The starting design is a 63-residue minibinder whose two helices, joined by a short loop, lie against a largely helical patch of a ferritin/DPS domain-containing protein.

Target sequence: MKNLIGLDKAKAEKLNEKLNELLANYQVFYQNLRGFHWNIKGKTFFELHAKFEEYYNDAVVKVDEIAERILTLEGEPLHTFSAYTSTSSLKEAKGISEGTKAVEIVVQNFSTLVALEREILSLAGEADDEGTVSLMSDYISETEKTLWMLNAYLK

Starting binder: RELTPEEQERLEDAQAEYAKFAKLKEEYLERFGDKGVKMHLRWLERSLAEYEREIRKLEELAQ

The two are predicted to dock like this:
Amino acid sequence: MKNLIGLDKAKAEKLNEKLNELLANYQVFYQNLRGFHWNIKGKTFFELHAKFEEYYNDAVVKVDEIAERILTLEGEPLHTFSAYTSTSSLKEAKGISEGTKAVEIVVQNFSTLVALEREILSLAGEADDEGTVSLMSDYISETEKTLWMLNAYLK
Amino acid sequence: RELTPEEQERLEDAQAEYAKFAKLKEEYLERFGDKGVKMHLRWLERSLAEYEREIRKLEELAQ
Repeated sequence: MKNLIGLDKAKAEKLNEKLNELLANYQVFYQNLRGFHWNIKGKTFFELHAKFEEYYNDAVVKVDEIAERILTLEGEPLHTFSAYTSTSSLKEAKGISEGTKAVEIVVQNFSTLVALEREILSLAGEADDEGTVSLMSDYISETEKTLWMLNAYLK
Repeated sequence: RELTPEEQERLEDAQAEYAKFAKLKEEYLERFGDKGVKMHLRWLERSLAEYEREIRKLEELAQ
């Protein structure tokens, strides 16, 4: 049985479950980045304060895009803090103010996000959901370049 | 006048960070050229400008 945009309903429901997982992870990531932005100290303050802000501004755009995709697939986006924390595999980062440690956590958070995005890419392909494939491909490509740069920064 | 020890440390730190970012920008452009993420190149350039301003400020104090 197909939905209004011509996709298999059962496959779209499974895809929406994974998209909600991604949404929850981005929300925890967003707040981790804001915490890093507020609390960062030391000689790396200038670059990292700005960088974490760039990342959380980017994350909020992606949160909205994922939520809108879930709605397009006739799902319901998760929309409570408790749903985000219980669904996310990313953990809240507490008491981090040292630059190297914050960047290491951001690298691990991006690695978790890109792994989930690859899983969603595969499911979207199986569902013939070219719209979700395109969205995940863009996120993955951007994150791969970000991870390269952050690892070079850490060296 | 001479910089205080604290001002001298700030100068040396800013010079080291500038060199780090100059190398990182060079590596980034070599790897990605015009196919990079504009946000990252902008960040590298802004960081270089911030450290250049810090260096210039401290050098003016030492005149």

Along the binder's first helix, Lys20, Phe21, Leu24, Tyr28, Arg31 and Phe32 cover a strip that includes the target's Trp148, Met149, Ala152 and Tyr153. Loop residue Val37 rests on target Glu142 and Lys145. From the second helix, His40 and Trp43 flank target Lys51, Arg46 pairs with target Glu54, and Tyr51 reaches target Phe46 and Glu47.

All structures and binding effects here are predicted by computation, not measured by experiment. Each round edits the best design so far, called the reference, and is judged against it.

## Round 1

What happens when D13T and L24A are made in the first helix? The pair is computed to be unfavorable, and the starting design remains the reference. Binder Asp13 only grazes target Lys43, whereas Leu24 lies against target Ala152 and Tyr153. The variant cannot be placed reliably, so its contacts are unknown. Shrinking leucine to alanine plausibly leaves a gap over that nonpolar surface, though the two edits are not separated.

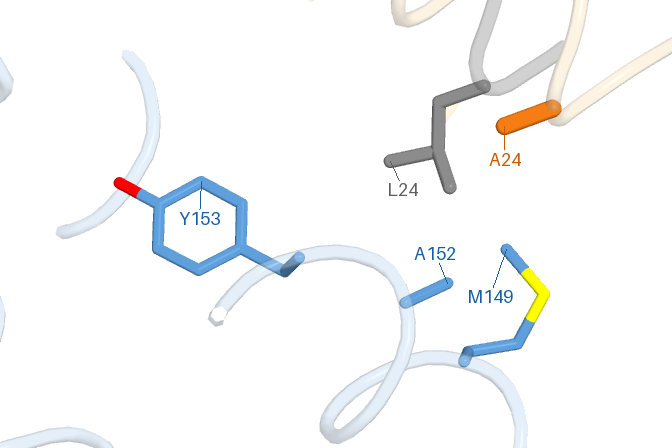
L24A near target Met149, Ala152 and Tyr153, with the old side chain gray, the new one orange and target residues blue. Dashes in these pictures mark polar contacts in a single prediction; the text follows the consensus of the predictions, so the two can differ.

## Round 2

How does H40D, early in the second helix, fare? It is predicted to be very helpful and becomes the reference. Binder His40 hydrogen-bonds to target Lys51 and Thr146 and lies against Tyr55 and Met149. Aspartate forms a salt bridge with Lys51, hydrogen-bonds to both Tyr55 and Thr146, and still touches Met149. A compact negative group seems well matched to this cluster of one positive charge and two hydroxyls. Nearby, binder Leu44 gains contact with target Met149, and binder Met39 trades target Glu54 for Asp58.

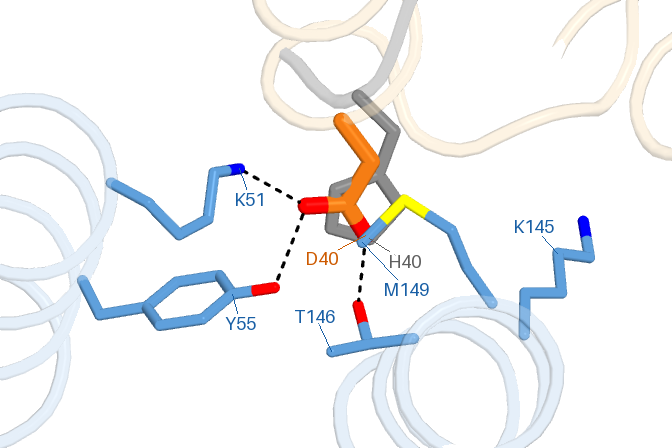
H40D among target Lys51, Tyr55, Lys145, Thr146 and Met149.

## Round 3

What comes of combining F32Y, M39K and D40Y? The result is far inferior by the score and is discarded. In the reference, binder Phe32 rests on target Lys145 and Trp148, Met39 on target Tyr55 and Asp58, and Asp40 pairs with target Lys51. No trustworthy arrangement emerges for the variant. A bulky, neutral tyrosine at 40 cannot make the salt bridge, a likely cost, but the added hydroxyl at 32 or charge at 39 may also contribute.

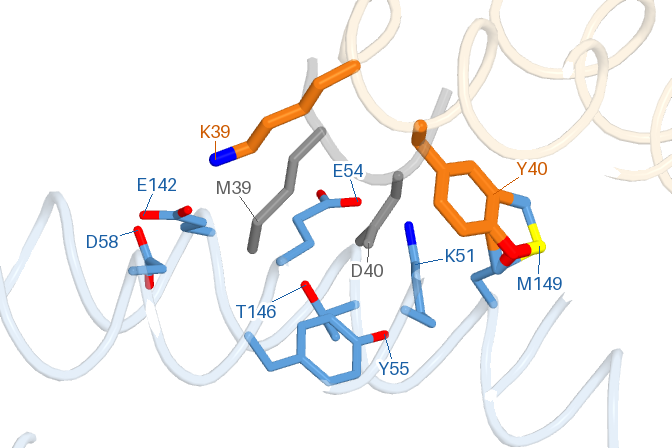
D40Y and M39K near target Lys51, Glu54, Tyr55, Asp58 and Thr146.

## Round 4

Does E9D, early in the first helix, change anything? The edit is predicted to be harmless but no help, so the reference stands. It shortens the binder side chain while keeping its charge, and neither version makes lasting contact with the target.

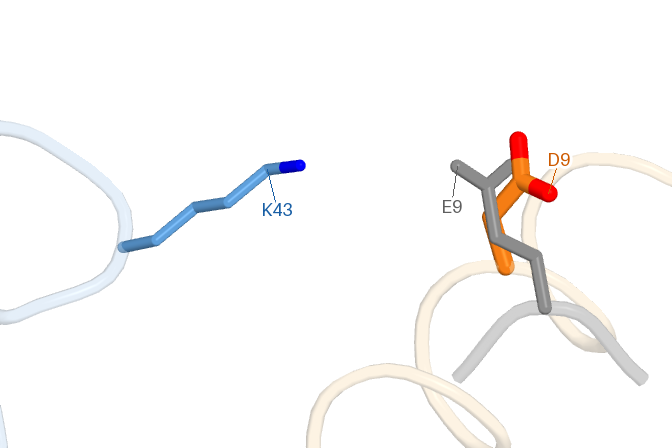
E9D with target Lys43.

## Round 5

What do E27G and E50Y, one in each helix, do together? They are computed to be favorable, and both are carried forward. Binder position 27 only skims target Trp148, before and after. At binder position 50, glutamate hardly reaches target Phe46, while tyrosine settles against it. An aromatic ring is a better partner for phenylalanine than a carboxylate is, making this the likelier source of the gain, although neither edit is tested alone.

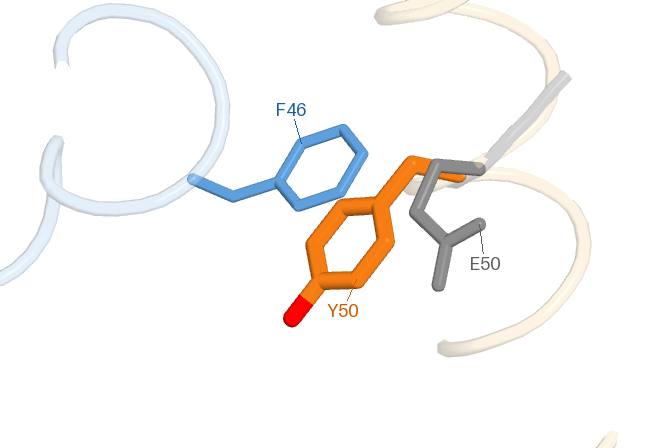
E50Y beside target Phe46.

## Round 6

Does L61I, near the binder's C-terminus, matter? The variant is essentially level by the score and is not kept. One nonpolar side chain replaces its isomer at a position where neither engages the target.

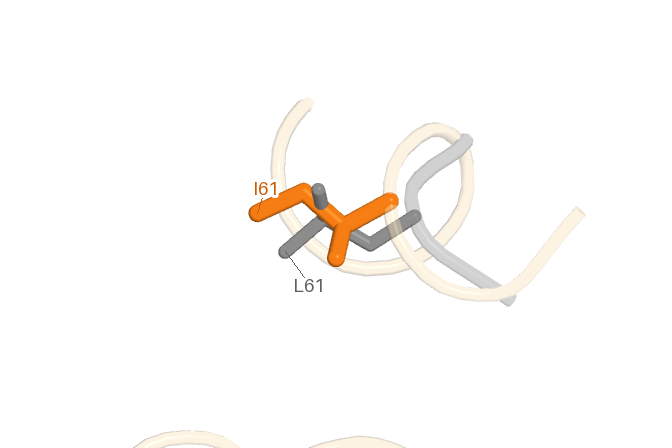
L61I, with no target residue close enough to draw.

## Round 7

What about the charge reversal R10E in the first helix? It is computed to be neutral, leaving the reference in place. Neither arginine nor glutamate holds a contact with the target from here, which probably explains why the sign of the charge matters so little.

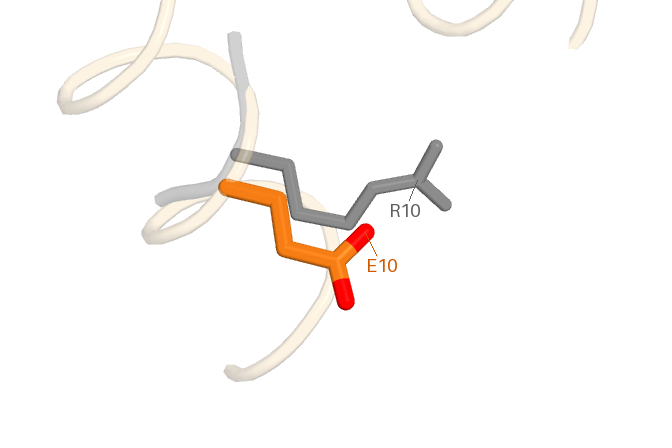
R10E, with no target residue within drawing range.

## Round 8

How does the binder respond to L24R and Y51E? This pair is predicted to be very harmful and is dropped. In the reference, binder Leu24 nestles against target Met149, Ala152 and Tyr153, and binder Tyr51 both lies against and hydrogen-bonds to target Glu47. The variant has no dependable placement. Chemistry suggests two problems: arginine brings charge to a nonpolar patch, and glutamate would face another negative side chain. Either could be responsible.

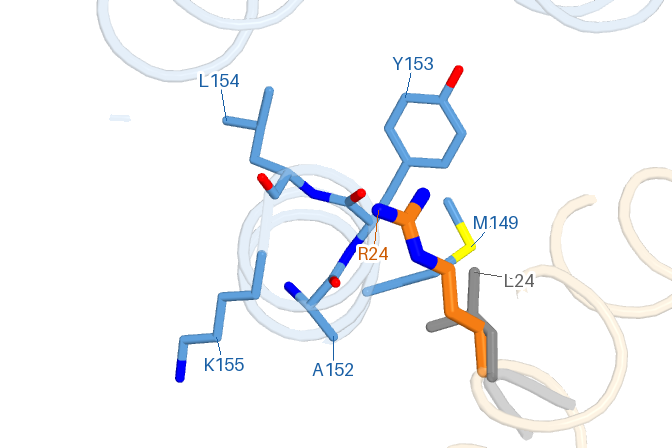
L24R, laid onto the earlier design's pose, near target Met149, Ala152 and Tyr153.

## Round 9

What is the effect of D13N with E60A? Together they are predicted to be harmless, with no clear gain, and neither is adopted from this round. In the current reference, binder Asp13 forms a salt bridge with target Lys43. Asparagine loses the charge pairing but still lies against the lysine, so that bridge appears dispensable. Binder position 60, late in the second helix, stays clear of the target.

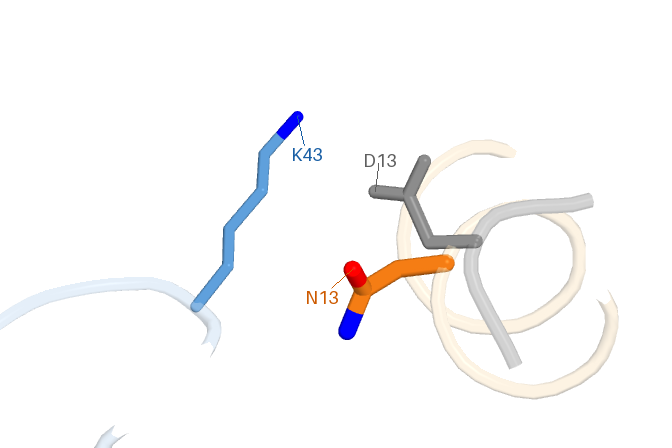
D13N beside target Lys43.

## Round 10

How do K20M, W43Y and Y50W work out? The trio is computed to be strongly unfavorable, and the reference is unchanged. Binder Met20 still touches target Tyr153 but loses lysine's hydrogen bond to its backbone. Binder Trp43 hydrogen-bonds to the backbone of target Glu47 and contacts Glu47, Lys51, Met149 and Tyr153. Tyrosine picks up target Ala50 but gives up both that bond and Tyr153. Binder Trp50 keeps the contact with target Phe46.

Elsewhere, binder Asp40 presses closer to target Thr146 and binder Arg46 gains a salt bridge with target Glu53, without rescuing the design. The lost backbone bonds and tryptophan's broader reach at 43 are plausible explanations, but no edit is isolated.

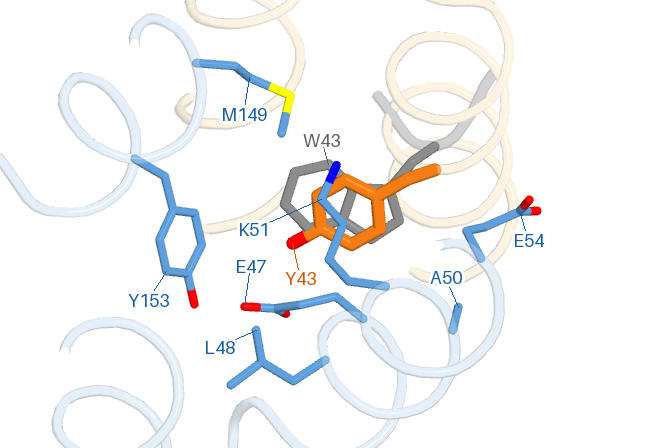
W43Y among target Glu47, Ala50, Lys51, Met149 and Tyr153.

## Round 11

Does K23R, in the middle of the first helix, make a difference? By the score it is neither superior nor inferior, and it is set aside. The positive charge is preserved, and although this position adjoins binder Leu24, neither side chain keeps hold of the target.

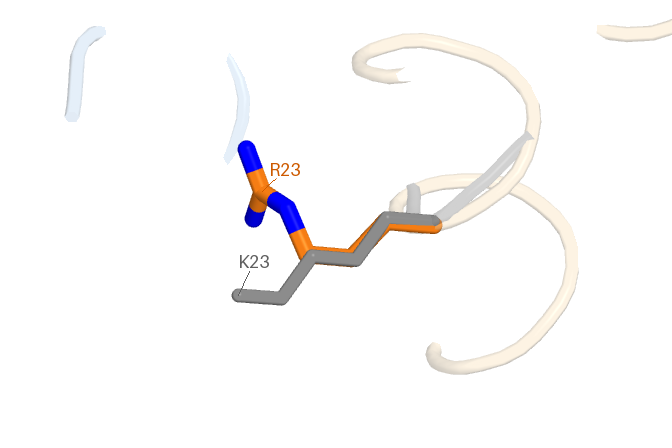
K23R, with no target residue near enough to show.

## Round 12

What follows from F21E, V37I and L44A? The combination is far inferior by the score and goes no further. In the reference, binder Phe21 lies on target Glu47 and Tyr153, Val37 on target Glu142 and Lys145, and Leu44 on target Met149. The variant's position is too uncertain to read contacts from. Glutamate at 21 would replace a ring with a like charge beside Glu47, and alanine at 44 would cover less of Met149. Both are plausible costs, and the effect of the larger isoleucine remains unknown.

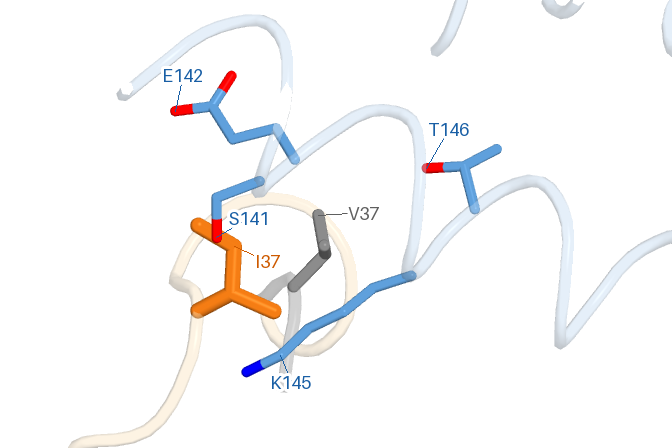
V37I near target Ser141, Glu142, Lys145 and Thr146.

## Round 13

Where do F21R, F32D and G36Q lead? They are predicted to be severely harmful, so the reference holds. Two binder rings disappear: Phe21 from target Glu47 and Tyr153, and Phe32 from target Lys145 and Trp148. Gly36, which just brushes target Lys145, gains a side chain that may strain the binder's loop. No reliable complex is obtained. Although the new charges could in principle complement Glu47 and Lys145, the result suggests that aromatic packing matters more, with the loop edit clouding that inference.

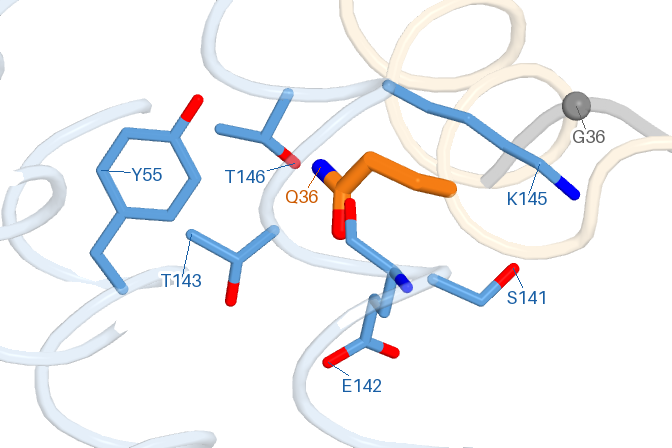
G36Q, laid onto the earlier design's pose, near target Glu142, Lys145 and Thr146.

## Round 14

What if the second helix takes Y50E and R53E? The variant is inferior by the score and is not retained. Binder Tyr50 rests on target Phe46, which glutamate scarcely reaches, while binder position 53 has no persistent target contact either way. This mirrors round 5 and strengthens the case for a ring at 50, though R53E could act indirectly by changing the helix's charge.

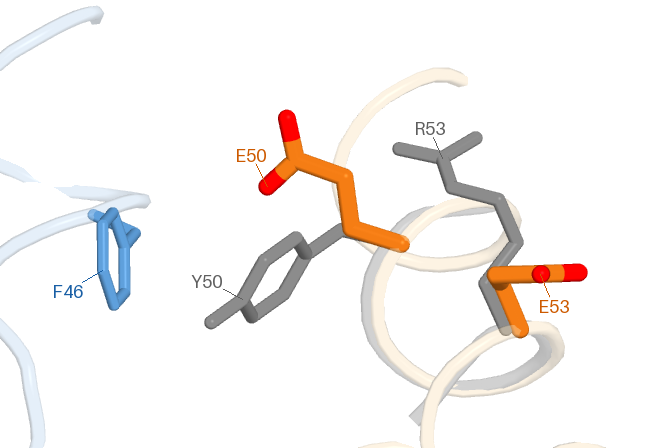
Y50E and R53E with target Phe46.

## Round 15

How do D13N, A16E and S47T perform together? The set is predicted to be helpful and becomes the new reference. Binder Asn13 stays against target Lys43, exchanging the salt bridge for a hydrogen bond to its backbone. Binder position 16 remains out of contact. Binder Ser47 only grazes target Phe46 and Glu47, whereas threonine, with its extra methyl group, fits against Glu47. Since D13N brings no gain in round 9, Thr47 is an appealing explanation, but the backbone bond is also new and the credit cannot be divided.

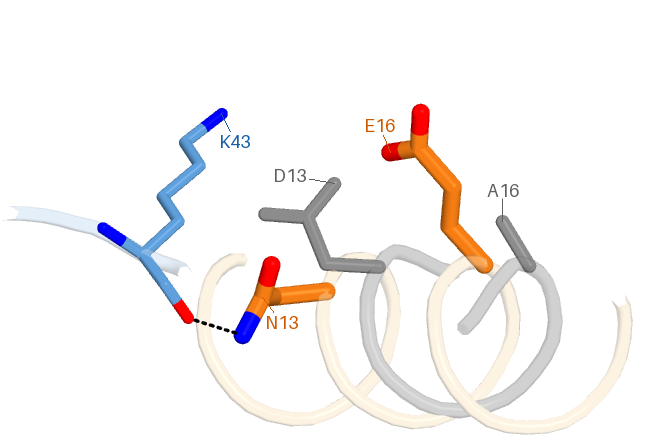
D13N and A16E with target Lys43.

## Round 16

What does V37A do in the loop? It is computed to be unfavorable, and valine stays. Binder Val37 sits against target Glu142 and Lys145, while alanine makes only glancing contact with these and Thr146. As this edit stands alone, the loss probably reflects the two missing methyl groups, which can cover the hydrocarbon stems of those charged side chains.

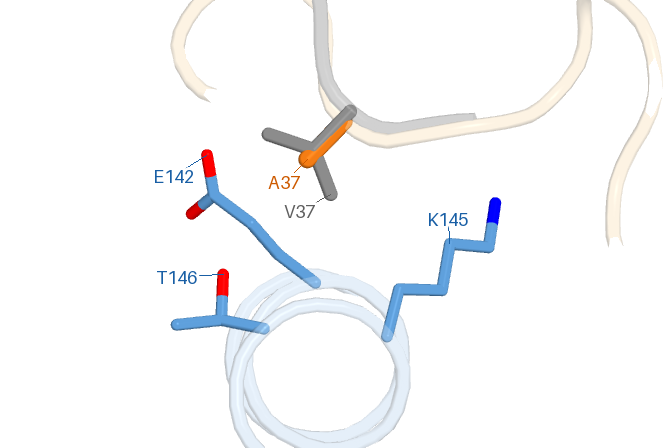
V37A near target Glu142, Lys145 and Thr146.

## What the target wants

The best design is the reference from round 15, carrying D13N, A16E, E27G, H40D, S47T and E50Y. It is far superior to the start by the score, and its interface is predicted with confidence.

Final binder: RELTPEEQERLENAQEEYAKFAKLKEGYLERFGDKGVKMDLRWLERTLAYYEREIRKLEELAQ

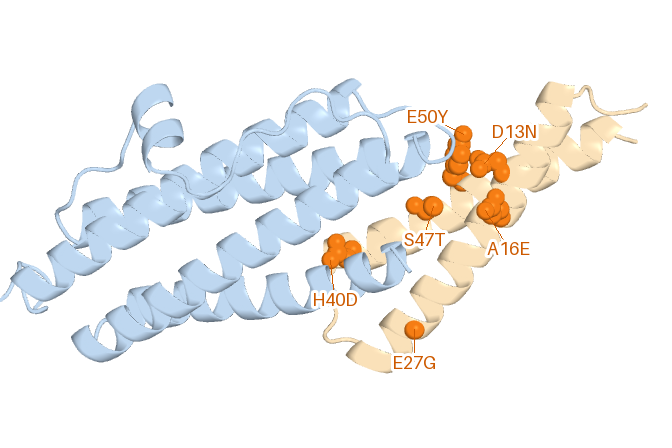
The whole final complex, with the target pale blue, the binder pale orange and side chains that differ from the start as orange spheres.

The predictions most clearly favor aspartate at binder position 40, facing target Lys51, Tyr55 and Thr146, and valine over alanine at 37. Both preferences come from single edits.

Combined edits suggest keeping binder Phe21, Leu24, Phe32 and Leu44 as nonpolar cover for the strip from target Lys145 to Tyr153. They also support binder Lys20 and Trp43, which bond to the target's backbone, and Tyr51 against target Glu47. At the edge, the predictions lean toward tyrosine at 50 for target Phe46 and, less certainly, threonine at 47 and asparagine at 13.

The changes to avoid, on these predictions, are shrinking the packed side chains, replacing them with charged ones, and putting a bulky neutral ring at 40. The edits tried at binder positions 9, 10, 23, 60 and 61, which make no lasting target contact, are computed to matter little.